A nanobody against a Bacillota glutaredoxin

A methionine in a loop, close to a second methionine on a helix, gave this site on a glutaredoxin from Bacillota its character. Around the pair lay a helical arginine, a tyrosine, and a loop containing serine, glycine and cysteine. All structures and binding outcomes described here were predicted by computation, and none came from an assay.

Target sequence: MKDVVIYTSDGCQYCHAAKDYMDENNVKYTEKNISQDQEARKELMKKGHMGVPVTIIGDEEIVGFDQAKLKEALGL

Starting nanobody: QVQLVESGGGSVQAGGSLRLSCAASGRSVSDFDMAWFRQAPGKERENVAVILSDDGSAYYAESVKGRFTISRDNAKNTVYLQMNSLKPEDTAVYYCAADSKYRILHRGGEGVDYWGQGTQVTVSS

Folding the sequences together gives this model.
């Protein structure tokens, strides 16, 4: 399986949408919730991403809920 | 209750510089994560710079890194955005934001505690 990591926060509607899409397609992912994890928050900002969700699939970093890009990167 | 008032916007030629100010009242800027967002016509509002309350660390969107600097003056209760090497694509309304719950990292700053009124920056060639 490809490693999939998603950065999220509490109360983030687009984060919920991205997770729902991956759940519906039986994709396993690791969630890093920046509201609960200071190191994840700093890690995200050091990458130059100033918002959630960000989904990392191999070398690809997908900003926001972009279903077309998620589908392509996940091979769905 | 917190109020944020931006100033320093205006028109400038490409390659020029501007310094935005965000004067806060009601509470200290050091109590919040502070951010600058911008919104160009027809685009979503985007976060361009943050300064964290816990350690004063600053982070930048890739599109402005190396050109913009966020800073904080606690004595004046003011946050600044120094914008150098301005480009036409930096043209936008710039908003100051304050939040105590990390919502400056939500899309468009959704749910952020306090916003300023915005100040226009126009960069012409």
């Amino acid at each position: 399986m490809k490693d999939v990591v998603i950065y999220t926060s509490d109360g983030c509607q687009y984060c919920h949408a991205a997770k729902d899409y991956m759940d519906e397609n039986n994709v396993k992912y690791t969630e890093k919730n920046i509201s609960q994890d200071q190191e994840a928050r700093k890690e995200l900002m050091k990458k130059g991403h100033m918002g959630v969700p960000v989904t990392i699939i191999g070398d690809e970093e997908i900003v926001g809920f972009d279903q077309a890009k998620l589908k392509e990167a996940l091979g769905l | 209750q917190v109020q944020l008032v931006e100033s320093g916007g205006g028109s400038v030629q490409a390659g020029g510089s501007l310094r935005l100010s965000c004067a806060a009242s009601g509470r200290s800027v050091s109590d919040f994560d502070m951010a600058w967002f911008r919104q160009a016509p027809g685009k979503e509002r985007e976060n361009v710079a943050v300064i964290l309350s816990d350690d004063g660390s600053a982070y930048y969107a890739e599109s402005v890194k190396g050109r913009f600097t966020i800073s904080r003056d606690n004595a004046k209760n003011t946050v600044y955005l120094q914008m150098n090497s301005l480009k036409p694509e930096d043209t936008a309304v710039y908003y100051c934001a304050a939040d105590s719950k990390y919502r400056i990292l939500h899309r468009g700053g959704e749910g952020v505690d306090y916003w300023g009124q915005g100040t226009q920056v126009t960069v012409s060639s």

Residues were numbered sequentially along each chain, without an antibody numbering scheme. Both chains had a position 50, with the target's M50 being the loop methionine and its M45 the helical one. The binder initially met this pair mainly through CDR2, while CDR3 extended from the target's R41 to its S9 and Y14. Each step altered the current lead, the best design up to that point, and was compared with it.

Predicted binding after V50M+Y59H+R107H improved greatly. In CDR2, valine 50 had touched only the target's M50, whereas methionine also reached M45, probably through its greater length. Histidine 59 kept the tyrosine's contact with target M45 but not with M50, and histidine 107 in CDR3 lay against target Y14 as arginine had. The three changes could not be credited separately, and together they formed the current lead.

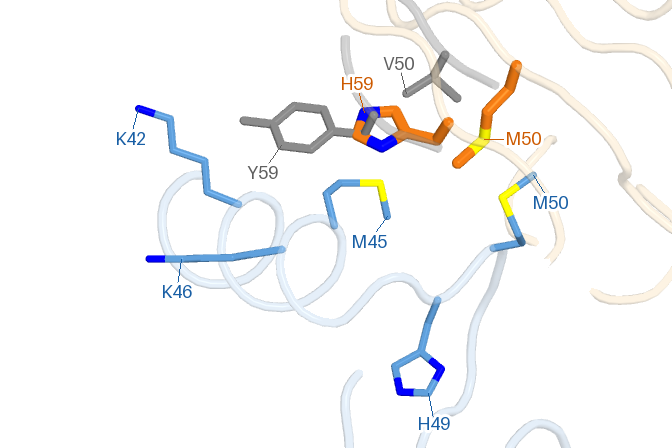
Y59H and V50M near target M45, H49 and M50, with old side chains in gray, new ones in orange and target residues in blue. Each close-up shows one of several predicted models, with close polar atoms joined by dashes; the discussion ignores those that don't recur across predictions.

After M50L+L105Y+H106N, the expected affinity was much lower. Leucine 50 lost the target's M45, as did the binder's L52. In CDR3, tyrosine 105 kept the backbone hydrogen bond to target V52 but exchanged target M50 for I34 and R41. Asparagine 106 still bonded to target S9 but no longer touched G11. Thinner coverage of the methionine pair may have been responsible.

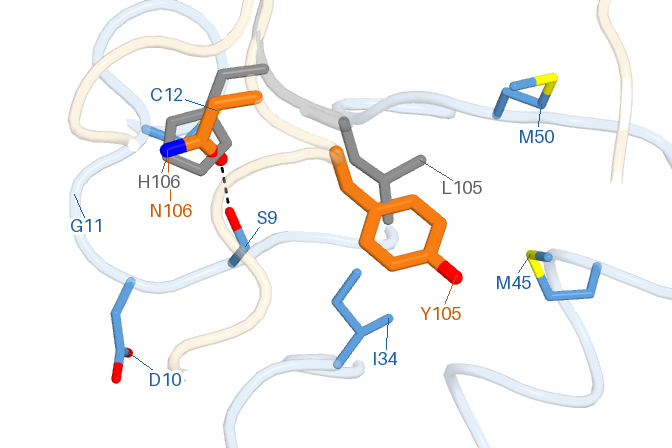
L105Y and H106N with target S9, G11, C12, I34, M45 and M50.

The M50L+L52A+H107Y variant was predicted to lose much of its affinity. Leucine 50 reached both target methionines this time, and tyrosine 107 stayed on target Y14. Alanine 52 in CDR2, however, was apparently too short to replace leucine against target M45. A new salt bridge from the binder's D33 to target R41 did not compensate.

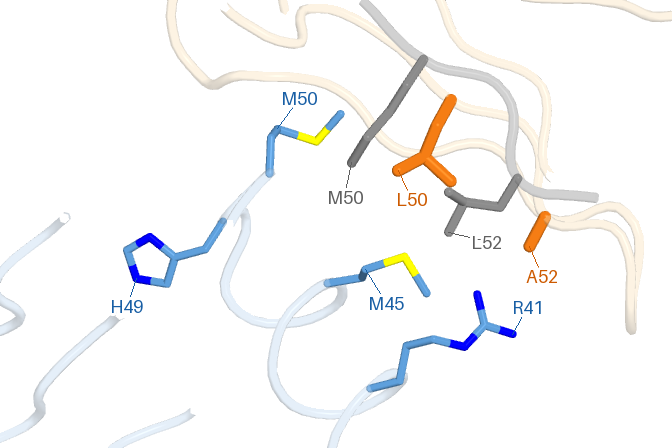
M50L and L52A with target R41, M45, H49 and M50.

Computed binding after S28T remained comparable. Neither serine nor threonine at this CDR1 position made lasting contact with the target, and the change was not retained.

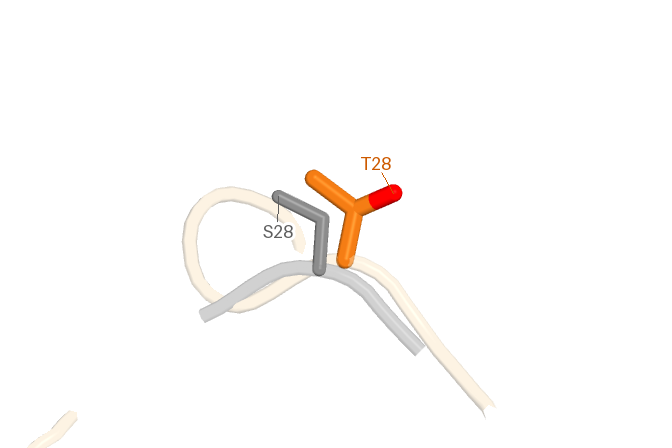
S28T, with no target residue near enough to be drawn.

After H59Y+H106L+H107F, the modelled affinity was far lower. Tyrosine 59 still met target M45, but phenylalanine 107 left target Y14 for G51, V52 and V63. Leucine 106 kept only target C12, giving up G11 and the hydrogen bond to S9, which its hydrocarbon side chain could not form. This small polar loop probably needed a polar partner.

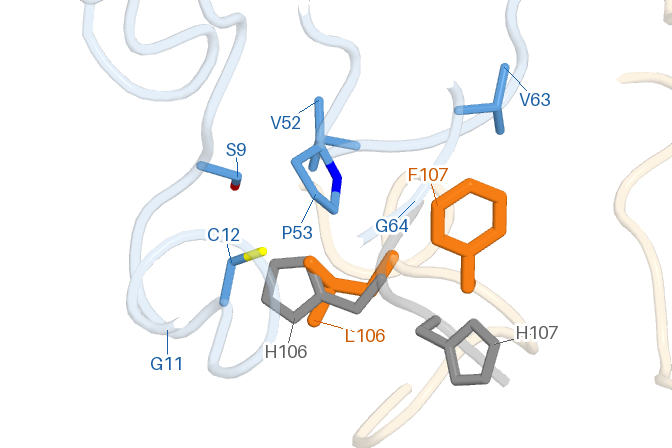
H106L and H107F with target S9, G11, C12, V52 and V63.

The H59M+H106L+H107M variant showed a large predicted loss of affinity. The histidines had met the target at M45, the S9 loop and Y14, respectively. Their replacements yielded no reliable model of the complex, so contacts could not explain the result.

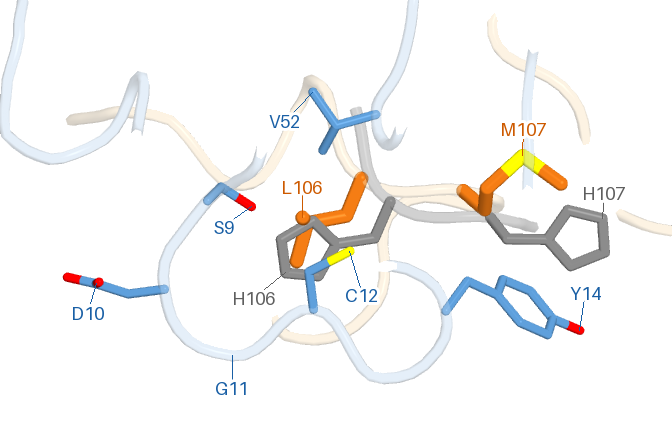
H106L and H107M with target S9, G11, C12 and Y14.

Predicted binding after L52S+L105F+H106F deteriorated sharply. The binder could not be placed with confidence, leaving the cause uncertain. The changes had removed two leucines from the target's methionine patch and the side chain that bonded to its S9.

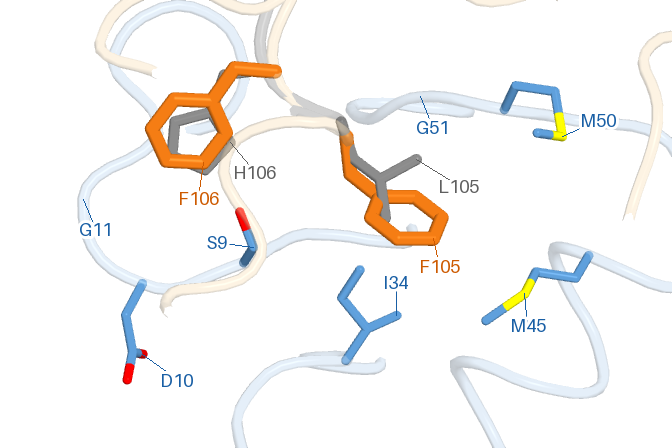
L105F and H106F with target S9, G11, M45, M50 and G51.

After D54N+Y102R+I104E, the computed affinity was much lower. In the lead, D54 in CDR2 formed a salt bridge with target R41, Y102 in CDR3 rested on S35 and R41, and I104 grazed target M50. The variant had no dependable binding geometry. An arginine beside the target's arginine and a carboxylate near its methionine were plausible liabilities, though neither was isolated.

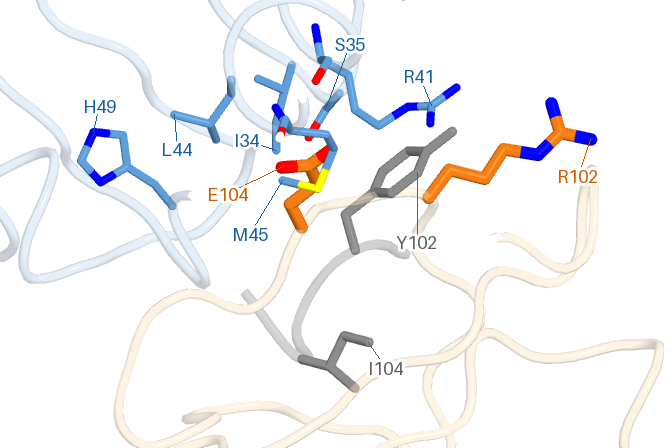
I104E and Y102R, overlaid on the lead's pose, with target S35, R41, L44 and M45.

The L52Y+Y102F+L105Y variant was expected to lose affinity heavily. Phenylalanine 102 kept the earlier contacts, and tyrosine 52 added target R41 to M45. Tyrosine 105 spread onto target I34, R41 and L44, but both it and the binder's M50 lost target M45. The bulky rings may have disturbed the fit around that methionine despite the added contacts.

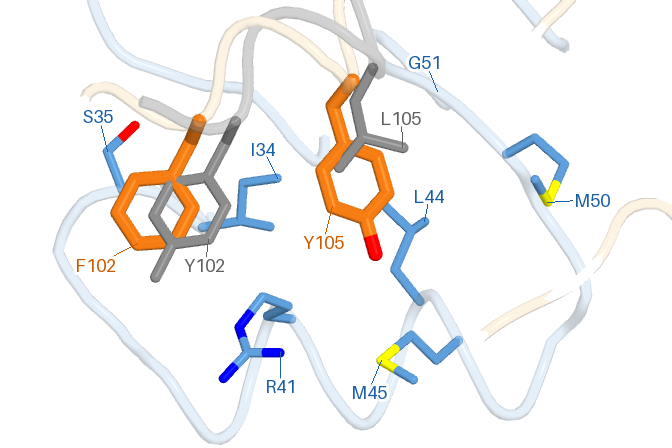
L105Y and Y102F with target I34, S35, R41, L44, M45 and M50.

Modelled binding after Y102F alone improved. Both rings lay against target S35 and R41, so the contacts did not explain the gain. Possibly the hydroxyl had been partly shielded from water without enough bonding in return. Y102F joined the current lead, and its benefit suggested that the two tyrosines had caused the preceding loss.

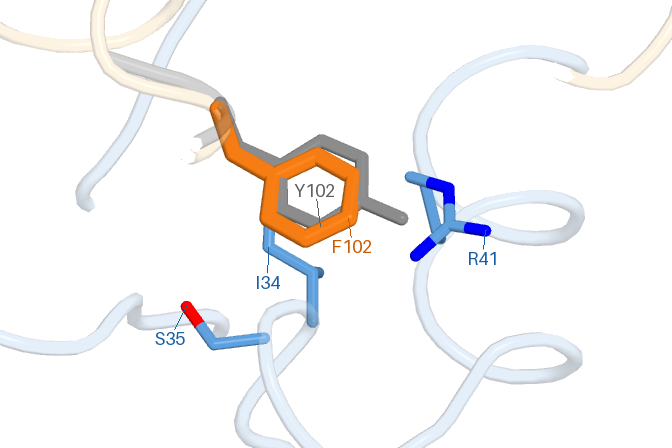
Y102F with target I34, S35 and R41.

After A58T+F102Y+D113A, the predicted affinity was lower. Binder positions 58 and 113 stayed clear of the target. The restored tyrosine formed a hydrogen bond to target R41, but the binder's L52 lost target M45 and its L105 lost target M50. The result agreed with a preference for phenylalanine, even when the hydroxyl found a partner, although the other changes may have contributed.

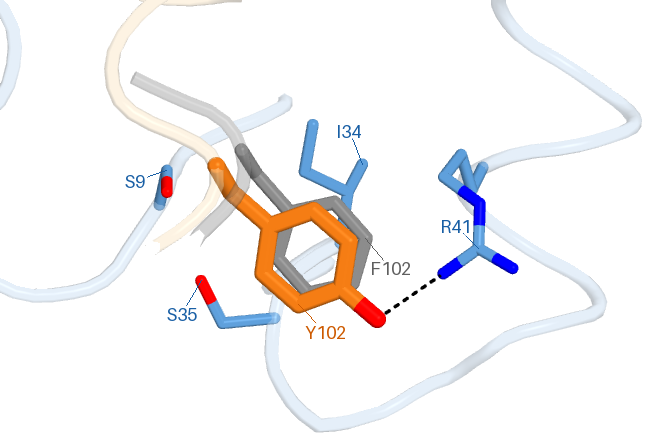
F102Y with target I34, S35 and R41.

The M50A variant suffered a large loss of computed affinity. The binder's methionine had lain against both target methionines, whereas alanine only brushed target M50. The binder's L105 also slipped from target M50 and G51 toward I34 and R41. This single change showed the importance of position 50, whose long side chain probably filled the patch and supported the neighbouring CDR3 contacts.

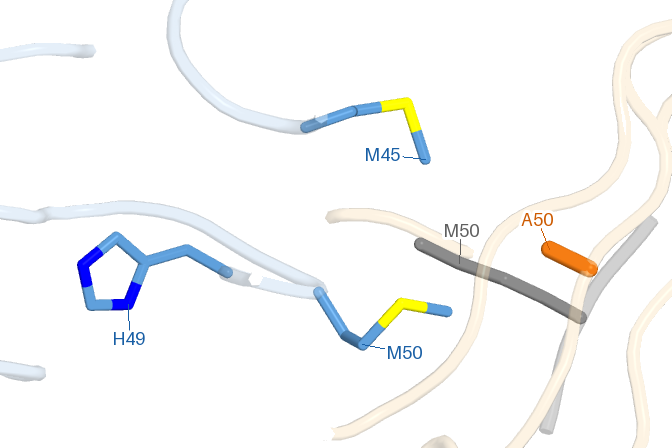
M50A with target M45, H49 and M50.

Expected binding after M50V+H59Y+E110A deteriorated greatly. With the starting CDR2 residues restored, tyrosine 59 covered both target methionines, but valine 50 missed M45 and the binder's L105 again left target M50 and G51. Alanine 110 in CDR3 also lost the glutamate's contact with target Q13. The resemblance to M50A pointed to the short side chain at 50 as one cause.

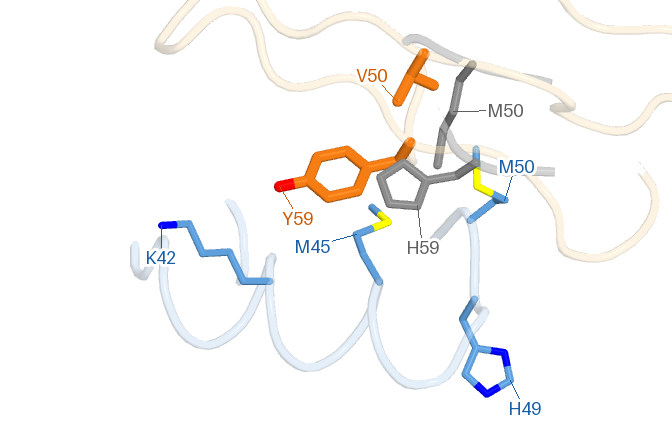
H59Y and M50V with target K42, M45, H49 and M50.

After L52Y+L105V+E110R, the modelled affinity was far lower. Valine 105 kept the backbone bond to target V52 but none of leucine's packing against M45, M50 and G51. Tyrosine 52 met target R41 and M45, arginine 110 left Q13, and the binder shifted on the target. The backbone bond seemed insufficient without a longer side chain beside it.

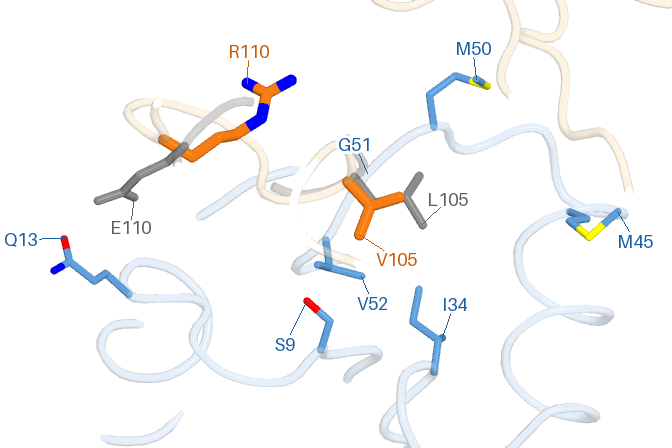
L105V and E110R with target Q13, M45, M50, G51 and V52.

The D54G+I104L+L105A variant was predicted to lose much of its affinity. No trustworthy complex emerged to explain why. Glycine 54 could not form the salt bridge to target R41, leucine 104 replaced a marginal contact, and alanine 105 removed most of a side chain that had covered the target's methionines.

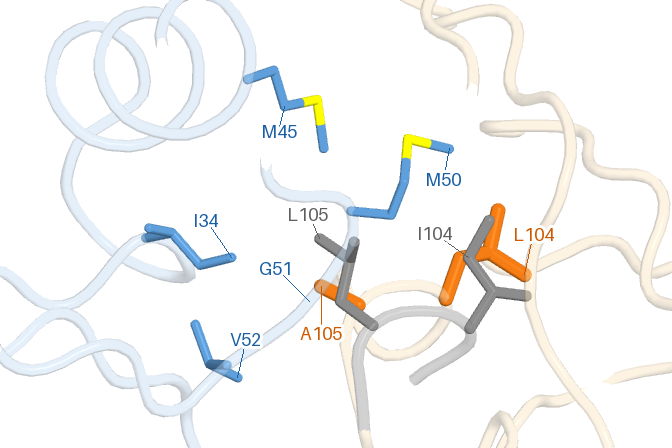
L105A and I104L with target M45, M50, G51 and V52.

Computed binding after H59Y+H106Y+H107F deteriorated steeply. Larger rings replaced the histidines at target M45, the S9 loop and Y14, and the binder's position became uncertain. Tyrosine 106 could in principle form a hydrogen bond, so size may also have mattered there, but no contacts were available to confirm this.

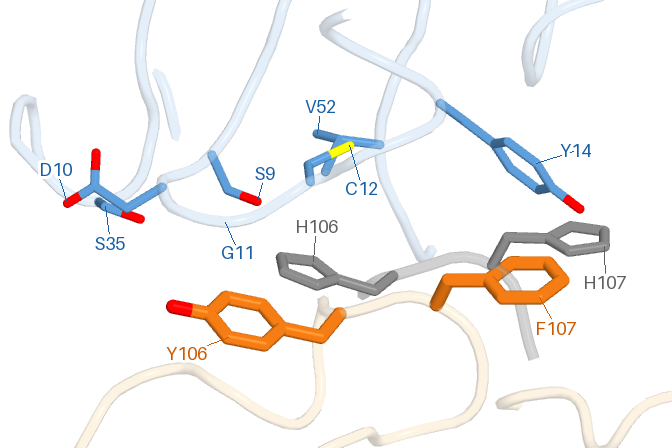
H106Y and H107F with target S9, G11, C12 and Y14.

After D54N+H59N+L105M, the predicted affinity was higher. Asparagine 59 kept the contact with target M45, added G48, and formed hydrogen bonds to the backbone of M45 and H49. Methionine 105 exchanged target M45 for L44 while keeping M50, G51 and the V52 backbone bond. Asparagine 54 only grazed target Q38, so the salt bridge to R41 was dispensable in this setting. The small amide and the flexible methionine may both have helped, and all three changes entered the current lead.

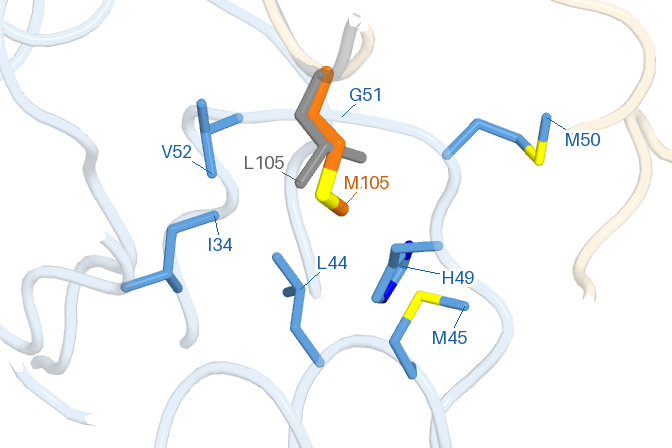
L105M with target L44, M45, M50, G51 and V52.

The N59Y+F102L+H107Y variant lost affinity in the prediction. Tyrosine 59 covered both target methionines but lacked asparagine's backbone bonds, and the binder's M105 left target L44 and M50 for M45. Leucine 102 exchanged target S35 for I34. Tyrosine 107 kept target Y14 and added V63, G64 and a backbone bond to V52, gains that apparently did not offset the losses.

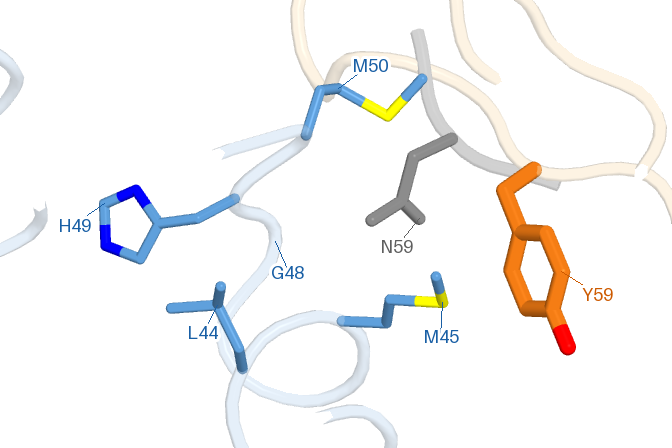
N59Y with target L44, M45, G48, H49 and M50.

The best design therefore carried V50M+D54N+Y59N+Y102F+L105M+R107H relative to the start. It had a confidently modelled interface and was predicted to bind far better than the starting nanobody.

Final sequence: QVQLVESGGGSVQAGGSLRLSCAASGRSVSDFDMAWFRQAPGKERENVAMILSNDGSANYAESVKGRFTISRDNAKNTVYLQMNSLKPEDTAVYYCAADSKFRIMHHGGEGVDYWGQGTQVTVSS

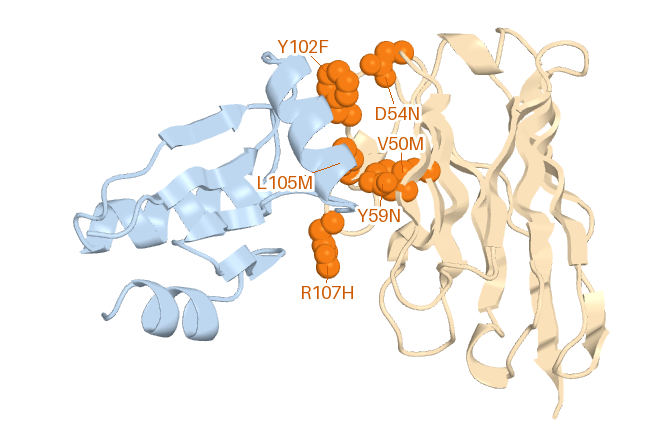
The final complex, with the target in pale blue, the binder in pale orange and side chains that differ from the start as orange spheres.

The predictions favored enclosing the target's M45 and M50 with flexible, nonpolar side chains: methionine at binder position 50, leucine at 52, and methionine or leucine at 105, beside the backbone bond to target V52. The framework residue N47 also lay against target M50. Around this core they favored asparagine at 59 to bond with the target's backbone, phenylalanine at 102 against S35 and R41, histidine at 106 to bond with S9, and histidine at 107 against Y14. Only the preferences at 50 and 102 were supported by single changes, with the rest inferred from combinations.

The predictions disfavored short side chains at 50, 52 and 105, aromatic rings at 52 and 105, and replacement of H106 or H107 with the residues tried. Extra contacts or salt bridges did not rescue the computed binding of designs that loosened their hold on the methionine pair.